The starting design was a 68-residue minibinder that laid two helices against an 8-oxo-dGTP diphosphatase from the Terrabacteria group. All structures and binding effects described here were computed, and none was measured.

Target sequence: MKQKEIKNVVAGLLFYNGKLFAASRSEKDERYGKFEFPGGKIELNESPALALKREIKEELAMDISVKDLFMHVSHEYPLFKLEMDVFICTVDKPSFKLLVHKDGNFFCKDEILKLPFLGADLKVLAAIKKRLDF

Starting design: QETADQIVERPQERLHALKLRRRREIRSSGSGSSAEEAIAALDRLYREISAPLNSLYFSAVEARERQQ

Here is the predicted structure of the unmutated complex.
């Protein structure tokens, strides 16, 4: 019986001027068209906050301030288990580049609740609906 | 938790897989502005269907939490 791999990742709820950032994967990704909260794997000897700053800079060319932990999500996919720390973050400058994503923007709450999220990100979206006003 | 995830998440994943298959079919059968218009329409439809599926998921999660 194979043990499932565990992936420890971070994701950011990036707020600017009352709007929340979300982006979709590129056409070269099997997850094309799904929206996600940006982030990535935590590297060895790397704090979650540093991992998130690094990933956001690499993916979006954006500088962020990492604030509070919003939630931790455990989600089981067919081939691995995801363990994801989700942080509230703020952005001073909203300009960004989509270095790995196809679409991306800052959305108001009503807009983001309608976007096609799946898996762990859908769990995060439900928590956003319940716990955050913006 | 298990029931809400199974009922809502499975149709959403099937919808996404169908969208990807149709996109590949459109690209393999044509090119240019006609193909791009068809893909844009497909993406728009996918987003329109996602909203009510998200709402169903939110309701299922809320109902489960009230039963504690």
């Amino acid at each position: 019986m194979k043990q499932k791999e565990i992936k420890n990742v971070v994701a950011g709820l990036l707020f600017y001027n009352g709007k929340l950032f979300a982006a979709s994967r590129s056409e070269k990704d099997e997850r094309y068209g799904k929206f996600e909260f940006p982030g990535g794997k935590i590297e060895l000897n790397e704090s979650p906050a540093l991992a998130l700053k690094r990933e956001i800079k690499e993916e979006l060319a954006m500088d962020i301030s990492v604030k509070d932990l919003f939630m931790h999500v455990s989600h089981e996919y067919p081939l691995f288990k995801l363990e994801m720390d989700v942080f509230i973050c703020t952005v001073d400058k909203p300009s960004f580049k989509l270095l790995v994503h196809k679409d991306g923007n800052f959305f108001c709450k009503d807009e983001i609740l309608k976007l096609p999220f799946l898996g762990a990100d859908l769990k995060v979206l439900a928590a956003i609906k319940k716990r955050l006003d913006f | 938790q298990e029931t809400a995830d199974q009922i809502v998440e499975r149709p959403q994943e099937r919808l996404h897989a169908l969208k990807l298959r149709r996109r590949r079919e459109i690209r393999s059968s044509g090119s240019g502005s006609s193909a791009e218009e068809a893909i844009a329409a497909l993406d728009r439809l996918y987003r329109e269907i996602s909203a009510p599926l998200n709402s169903l998921y939110f309701s299922a999660v809320e109902a489960r939490e009230r039963q504690q």

The binder's first helix ran along the target's loops, with His16, Leu20 and Arg23 gathered around target Tyr32, and Arg23 and Arg27 paired with target Glu27. On the second helix, Tyr46, Arg47 and Ser50 surrounded target Pro116, while Asn54 hydrogen-bonded to the target backbone. Further along, binder Tyr57 and Phe58 covered a largely hydrophobic helical surface, and Glu65 formed a salt bridge with target Lys130.

In the first step, the binder with S59E was predicted to be a stronger hit than the starting design, and it became the current lead. Neither serine nor glutamate at this second-helix position kept a steady hold on the target, so the contacts did not explain the gain.

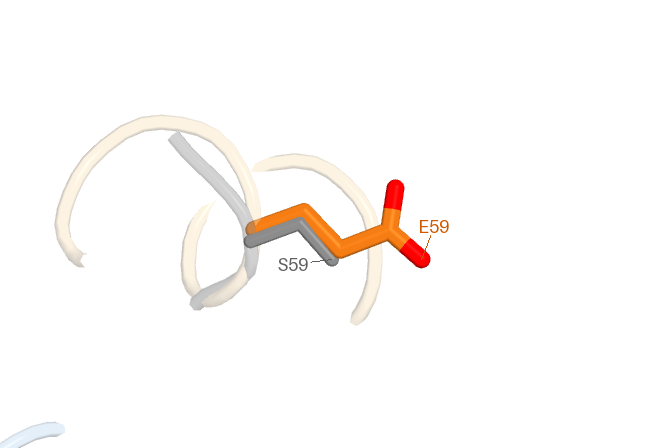
S59E, with no target residue near enough to draw; close-ups show the old side chain in gray, the new one in orange and any target residues in blue. In every panel, a dashed line is a polar contact in that particular model; the description keeps to bonds found in a majority of the models.

The Q12K variant showed better predicted binding and was carried forward. On the first helix, glutamine had rested against target Leu122. Lysine kept that contact, added packing on Leu118 and hydrogen-bonded to the backbone of Phe117. Its long aliphatic stem and terminal amine probably suited a site where leucines lay beside an accessible backbone carbonyl.

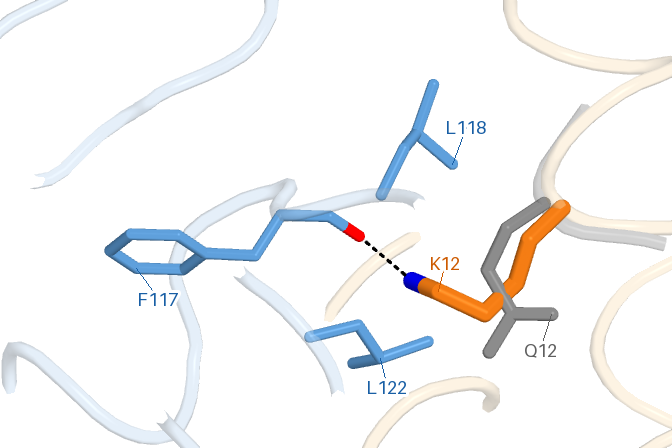
Q12K beside target Phe117, Leu118 and Leu122.

Compared with the current lead, D43W+Y46D produced far looser modelled binding and was discarded. Binder Trp43 still packed on target Tyr32 and bonded to its backbone, but Asp46 exchanged the tyrosine's packing on target Pro116 for a salt bridge with Lys34. Binder Arg23 also lost target Glu27. Uncovering the proline was a plausible cost, although the two mutations could not be separated.

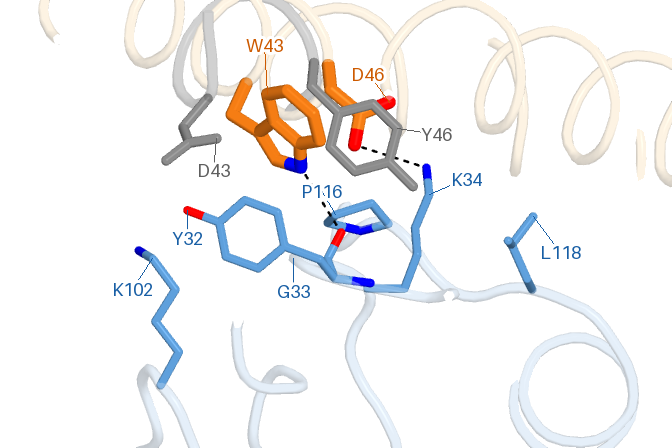
D43W+Y46D among target Tyr32, Gly33, Lys34, Lys102, Pro116 and Leu118.

Swapping in D43N+F58S was predicted to leave a far weaker binder, and the pair was dropped. The variant could not be placed reliably, so its contacts were unknown. In the current lead, Asp43 had hydrogen-bonded to target Tyr32, and Phe58 had covered target Leu113, Leu125, Ala126 and Lys129, a surface that a small, polar serine would be unlikely to fill.

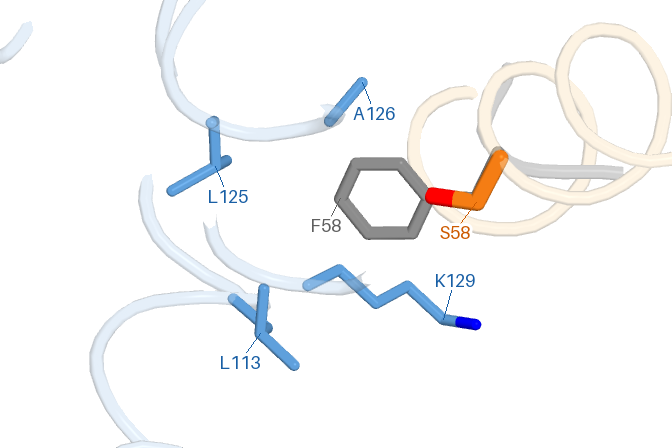
F58S laid onto the earlier design's pose, with target Leu113, Leu125, Ala126 and Lys129.

Once Y46L was introduced, the computed interaction weakened sharply, and the current lead stood. Binder Tyr46 had lain against target Pro116, whereas leucine found no lasting contact. This single mutation suggested that hydrophobicity alone was insufficient here, perhaps because a flat aromatic face meets a proline ring better than a shorter, branched side chain can.

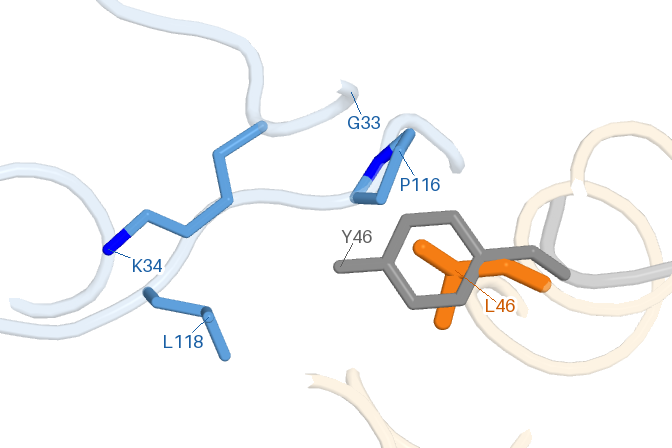
Y46L near target Gly33, Lys34, Pro116 and Leu118.

Introducing Y57I+F58T greatly decreased the predicted affinity, and neither mutation was kept. No dependable pose emerged. Binder Tyr57 had rested on target Leu122 and Ala126, next to the patch beneath Phe58. Both replacements were smaller and beta-branched, so lost packing and a less stable helix were both possible causes.

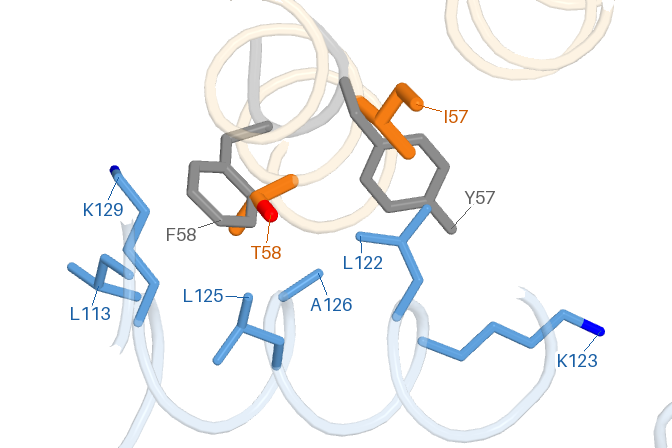
Y57I+F58T laid onto the earlier design's pose, with target Leu113, Leu122, Lys123, Leu125, Ala126 and Lys129.

The binder with K19M+S34E emerged as a stronger predicted hit and became the current lead. On the first helix, Lys19 had hydrogen-bonded to the backbone of target Tyr32, and methionine packed against that residue instead. Binder position 34 stayed clear of the target. A flexible thioether is a good partner for an aromatic ring, but either mutation could have supplied the gain.

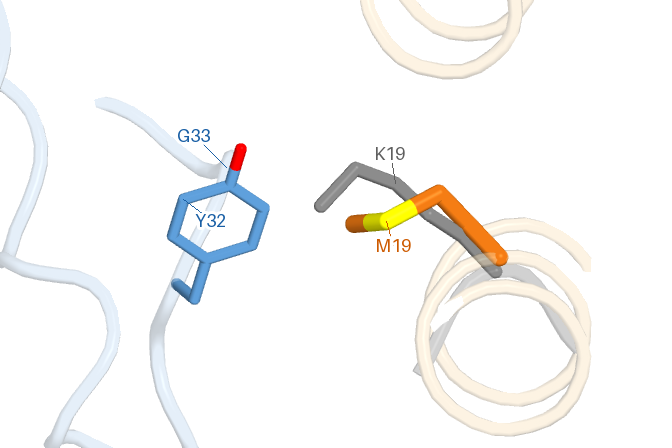
K19M beside target Tyr32 and Gly33.

The E13S+F58Y variant showed much poorer computed binding and was set aside. Binder residue 13 only grazed target Leu118 before and after. Tyr58 retained the phenylalanine's packing partners and added a hydrogen bond to the backbone of target Leu113, so the contacts offered no clear explanation. Burying a hydroxyl may have been costly, or the glutamate may have mattered indirectly.

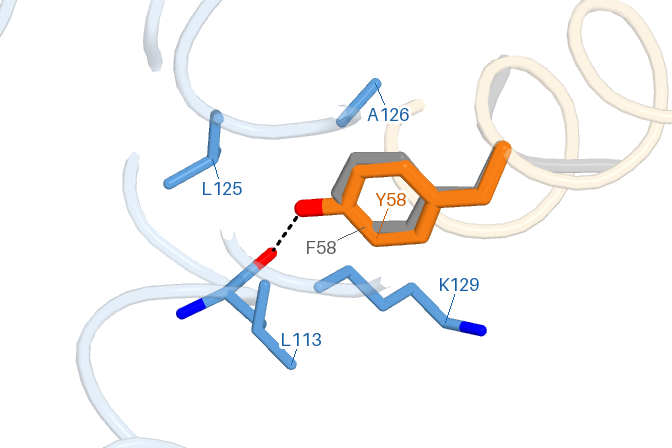
F58Y against target Leu113, Leu125, Ala126 and Lys129.

Relative to the current lead, K12R+A51L gave much looser predicted binding and was not adopted. Binder Arg12 preserved the bond to target Phe117 and the packing on Leu122, but lost Leu118. Binder Leu51 touched target Lys114 as alanine had, while Tyr57 lost target Ala126. Either larger side chain might have disturbed the fit.

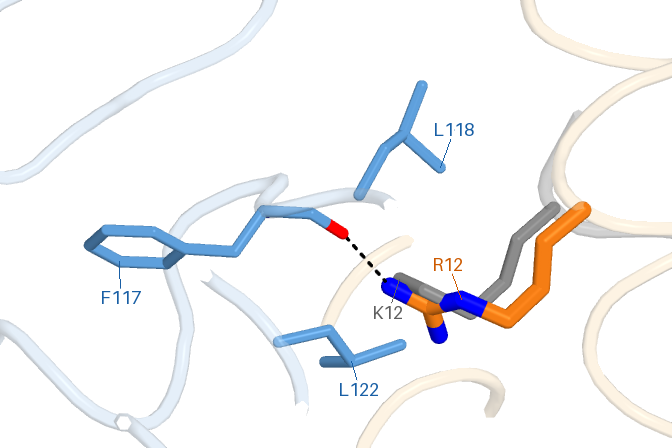
K12R beside target Phe117, Leu118 and Leu122.

Swapping in E34S+L53F left a weaker binder in the model, so the current lead was retained. Neither second-helix position engaged the target steadily before or after, and new packing of binder Glu13 on target Leu118 did not account for the decline. The step reversed S34E, which hinted that the glutamate was useful, but Phe53 could equally have been responsible.

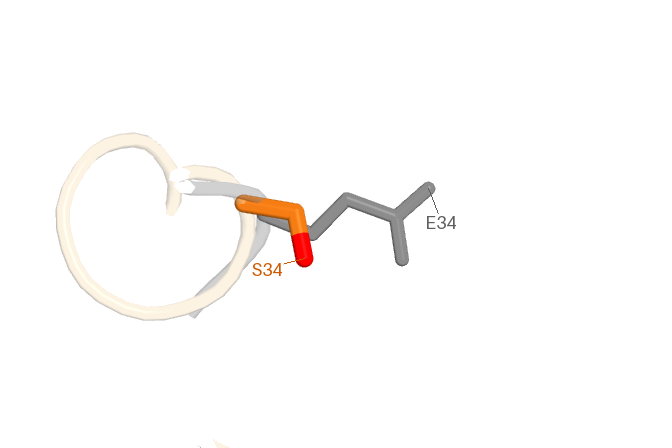
E34S, with no target residue close enough to draw.

Once R21E was introduced, the predicted interaction persisted essentially unaltered, and the mutation was not taken forward. This first-helix position had no stable target contact with either charge, consistent with its tolerance of the reversal.

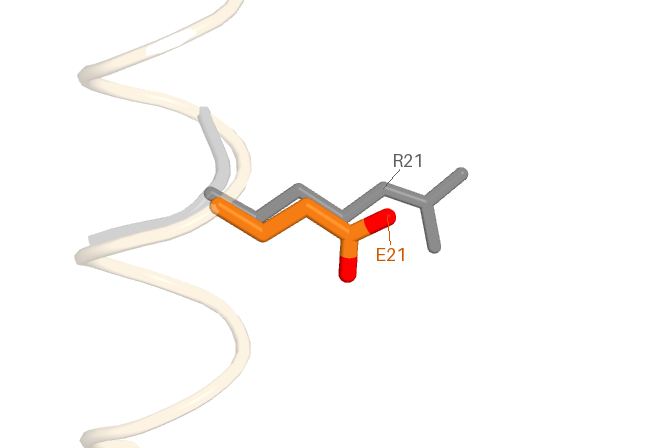
R21E, with no target residue within drawing range.

Introducing Y46F+E65K decreased the computed affinity steeply, and the pair was rejected. Binder Phe46 still met target Pro116 but lacked the contact that tyrosine by then made with Gly33. At binder position 65, a salt bridge with target Lys130 gave way to neighbouring positive charges. Binder Lys12 and Met19 also lost packing, although Asp5 and Glu9 gained contacts. Repulsion and the missing hydroxyl may both have contributed.

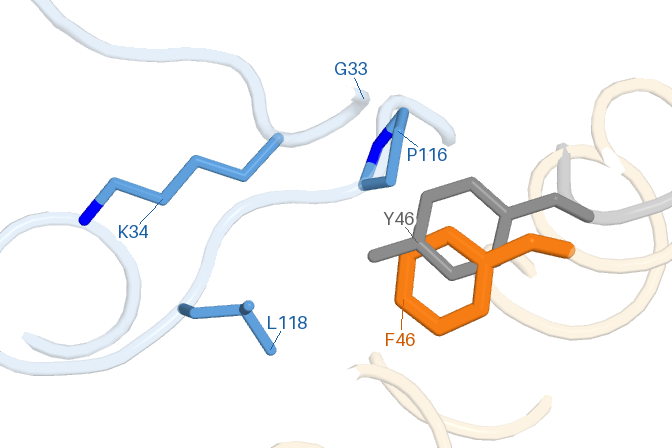
Y46F near target Gly33, Lys34, Pro116 and Leu118.

The binder with L42V was predicted to be a comparable hit to the current lead, which stayed in place. Neither side chain at this second-helix site held the target, and a new hydrogen bond from binder Arg23 to target Tyr32 brought no evident benefit.

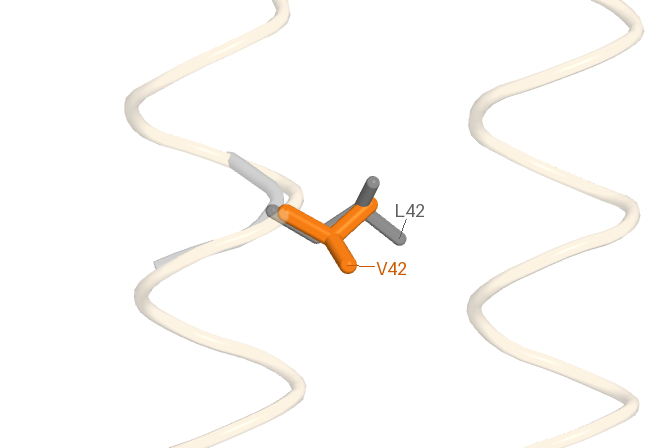
L42V, with no target residue near enough to appear.

The S28A+I49V variant showed roughly unchanged modelled binding and was not retained. These conservative mutations, one on each helix, fell at positions without persistent target contacts in either design.

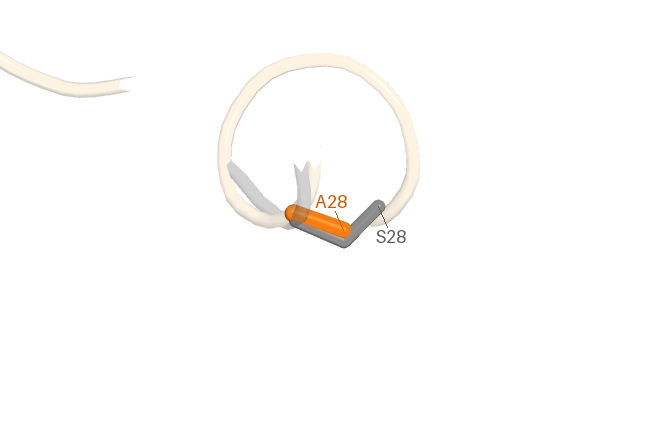
S28A, with no target residue close enough to show.

Against the current lead, A4P+P11L produced tighter predicted binding and was kept. Neither first-helix position contacted the target steadily before or after, so any explanation was indirect. Proline is usually tolerated near the start of a helix but disrupts backbone hydrogen bonding further in, and relocating it may have steadied the segment carrying binder Lys12.

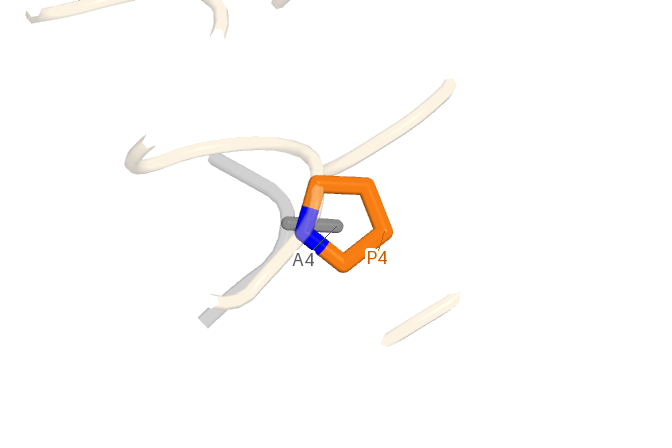
A4P, with no target residue near enough to draw.

Swapping in S50L was predicted to leave a far weaker binder, and serine was retained. Both side chains packed on target Pro116, but with leucine, binder Met19 and Asp43 lost their hold on target Tyr32. Binder Arg23 gained a hydrogen bond to that tyrosine while approaching the like charge of target Lys102. The extra bulk probably shifted the binder at a closely fitted point.

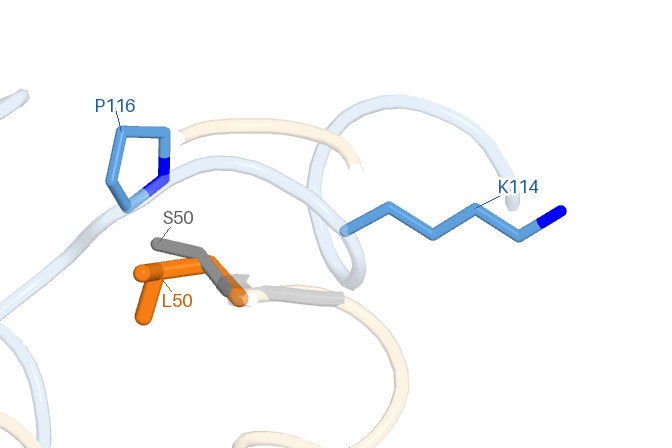
S50L beside target Lys114 and Pro116.

The best design overall carried A4P+P11L+Q12K+K19M+S34E+S59E. It was predicted to bind far better than the starting design, through a confidently modelled interface.

Final design: QETPDQIVERLKERLHALMLRRRREIRSSGSGSEAEEAIAALDRLYREISAPLNSLYFEAVEARERQQ

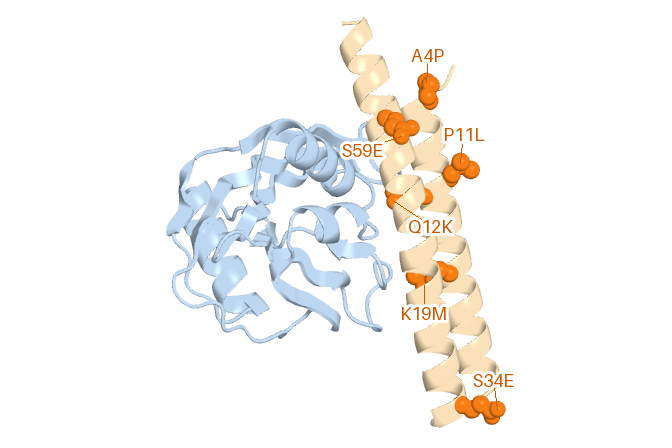
The final complex, with the target in pale blue, the binder in pale orange and side chains that differ from the start as orange spheres.

Taken together, the predictions favored a binder that held target Tyr32, the loop around Pro116 and the adjoining hydrophobic surface at once. Single mutations gave the clearest preferences: lysine over glutamine at binder position 12, reaching target Phe117 and Leu118, and tyrosine at 46 and a small serine at 50, both over leucine, against target Pro116. Paired mutations gave less certain support for binder Met19 and Asp43 at target Tyr32, a small Ala51, aromatic Tyr57 and Phe58 on the hydrophobic patch, and acidic Glu65 opposite target Lys130. Binder His16, Leu20, Arg23, Arg27, Arg47, Asn54 and Glu62 also lined the final interface but were never varied. The predictions disfavored variants that shrank the aromatic side chains, added bulk at close contacts or placed like charges together, even when new polar contacts appeared. Away from the interface, they favored Glu59 and the combination of Pro4 with Leu11.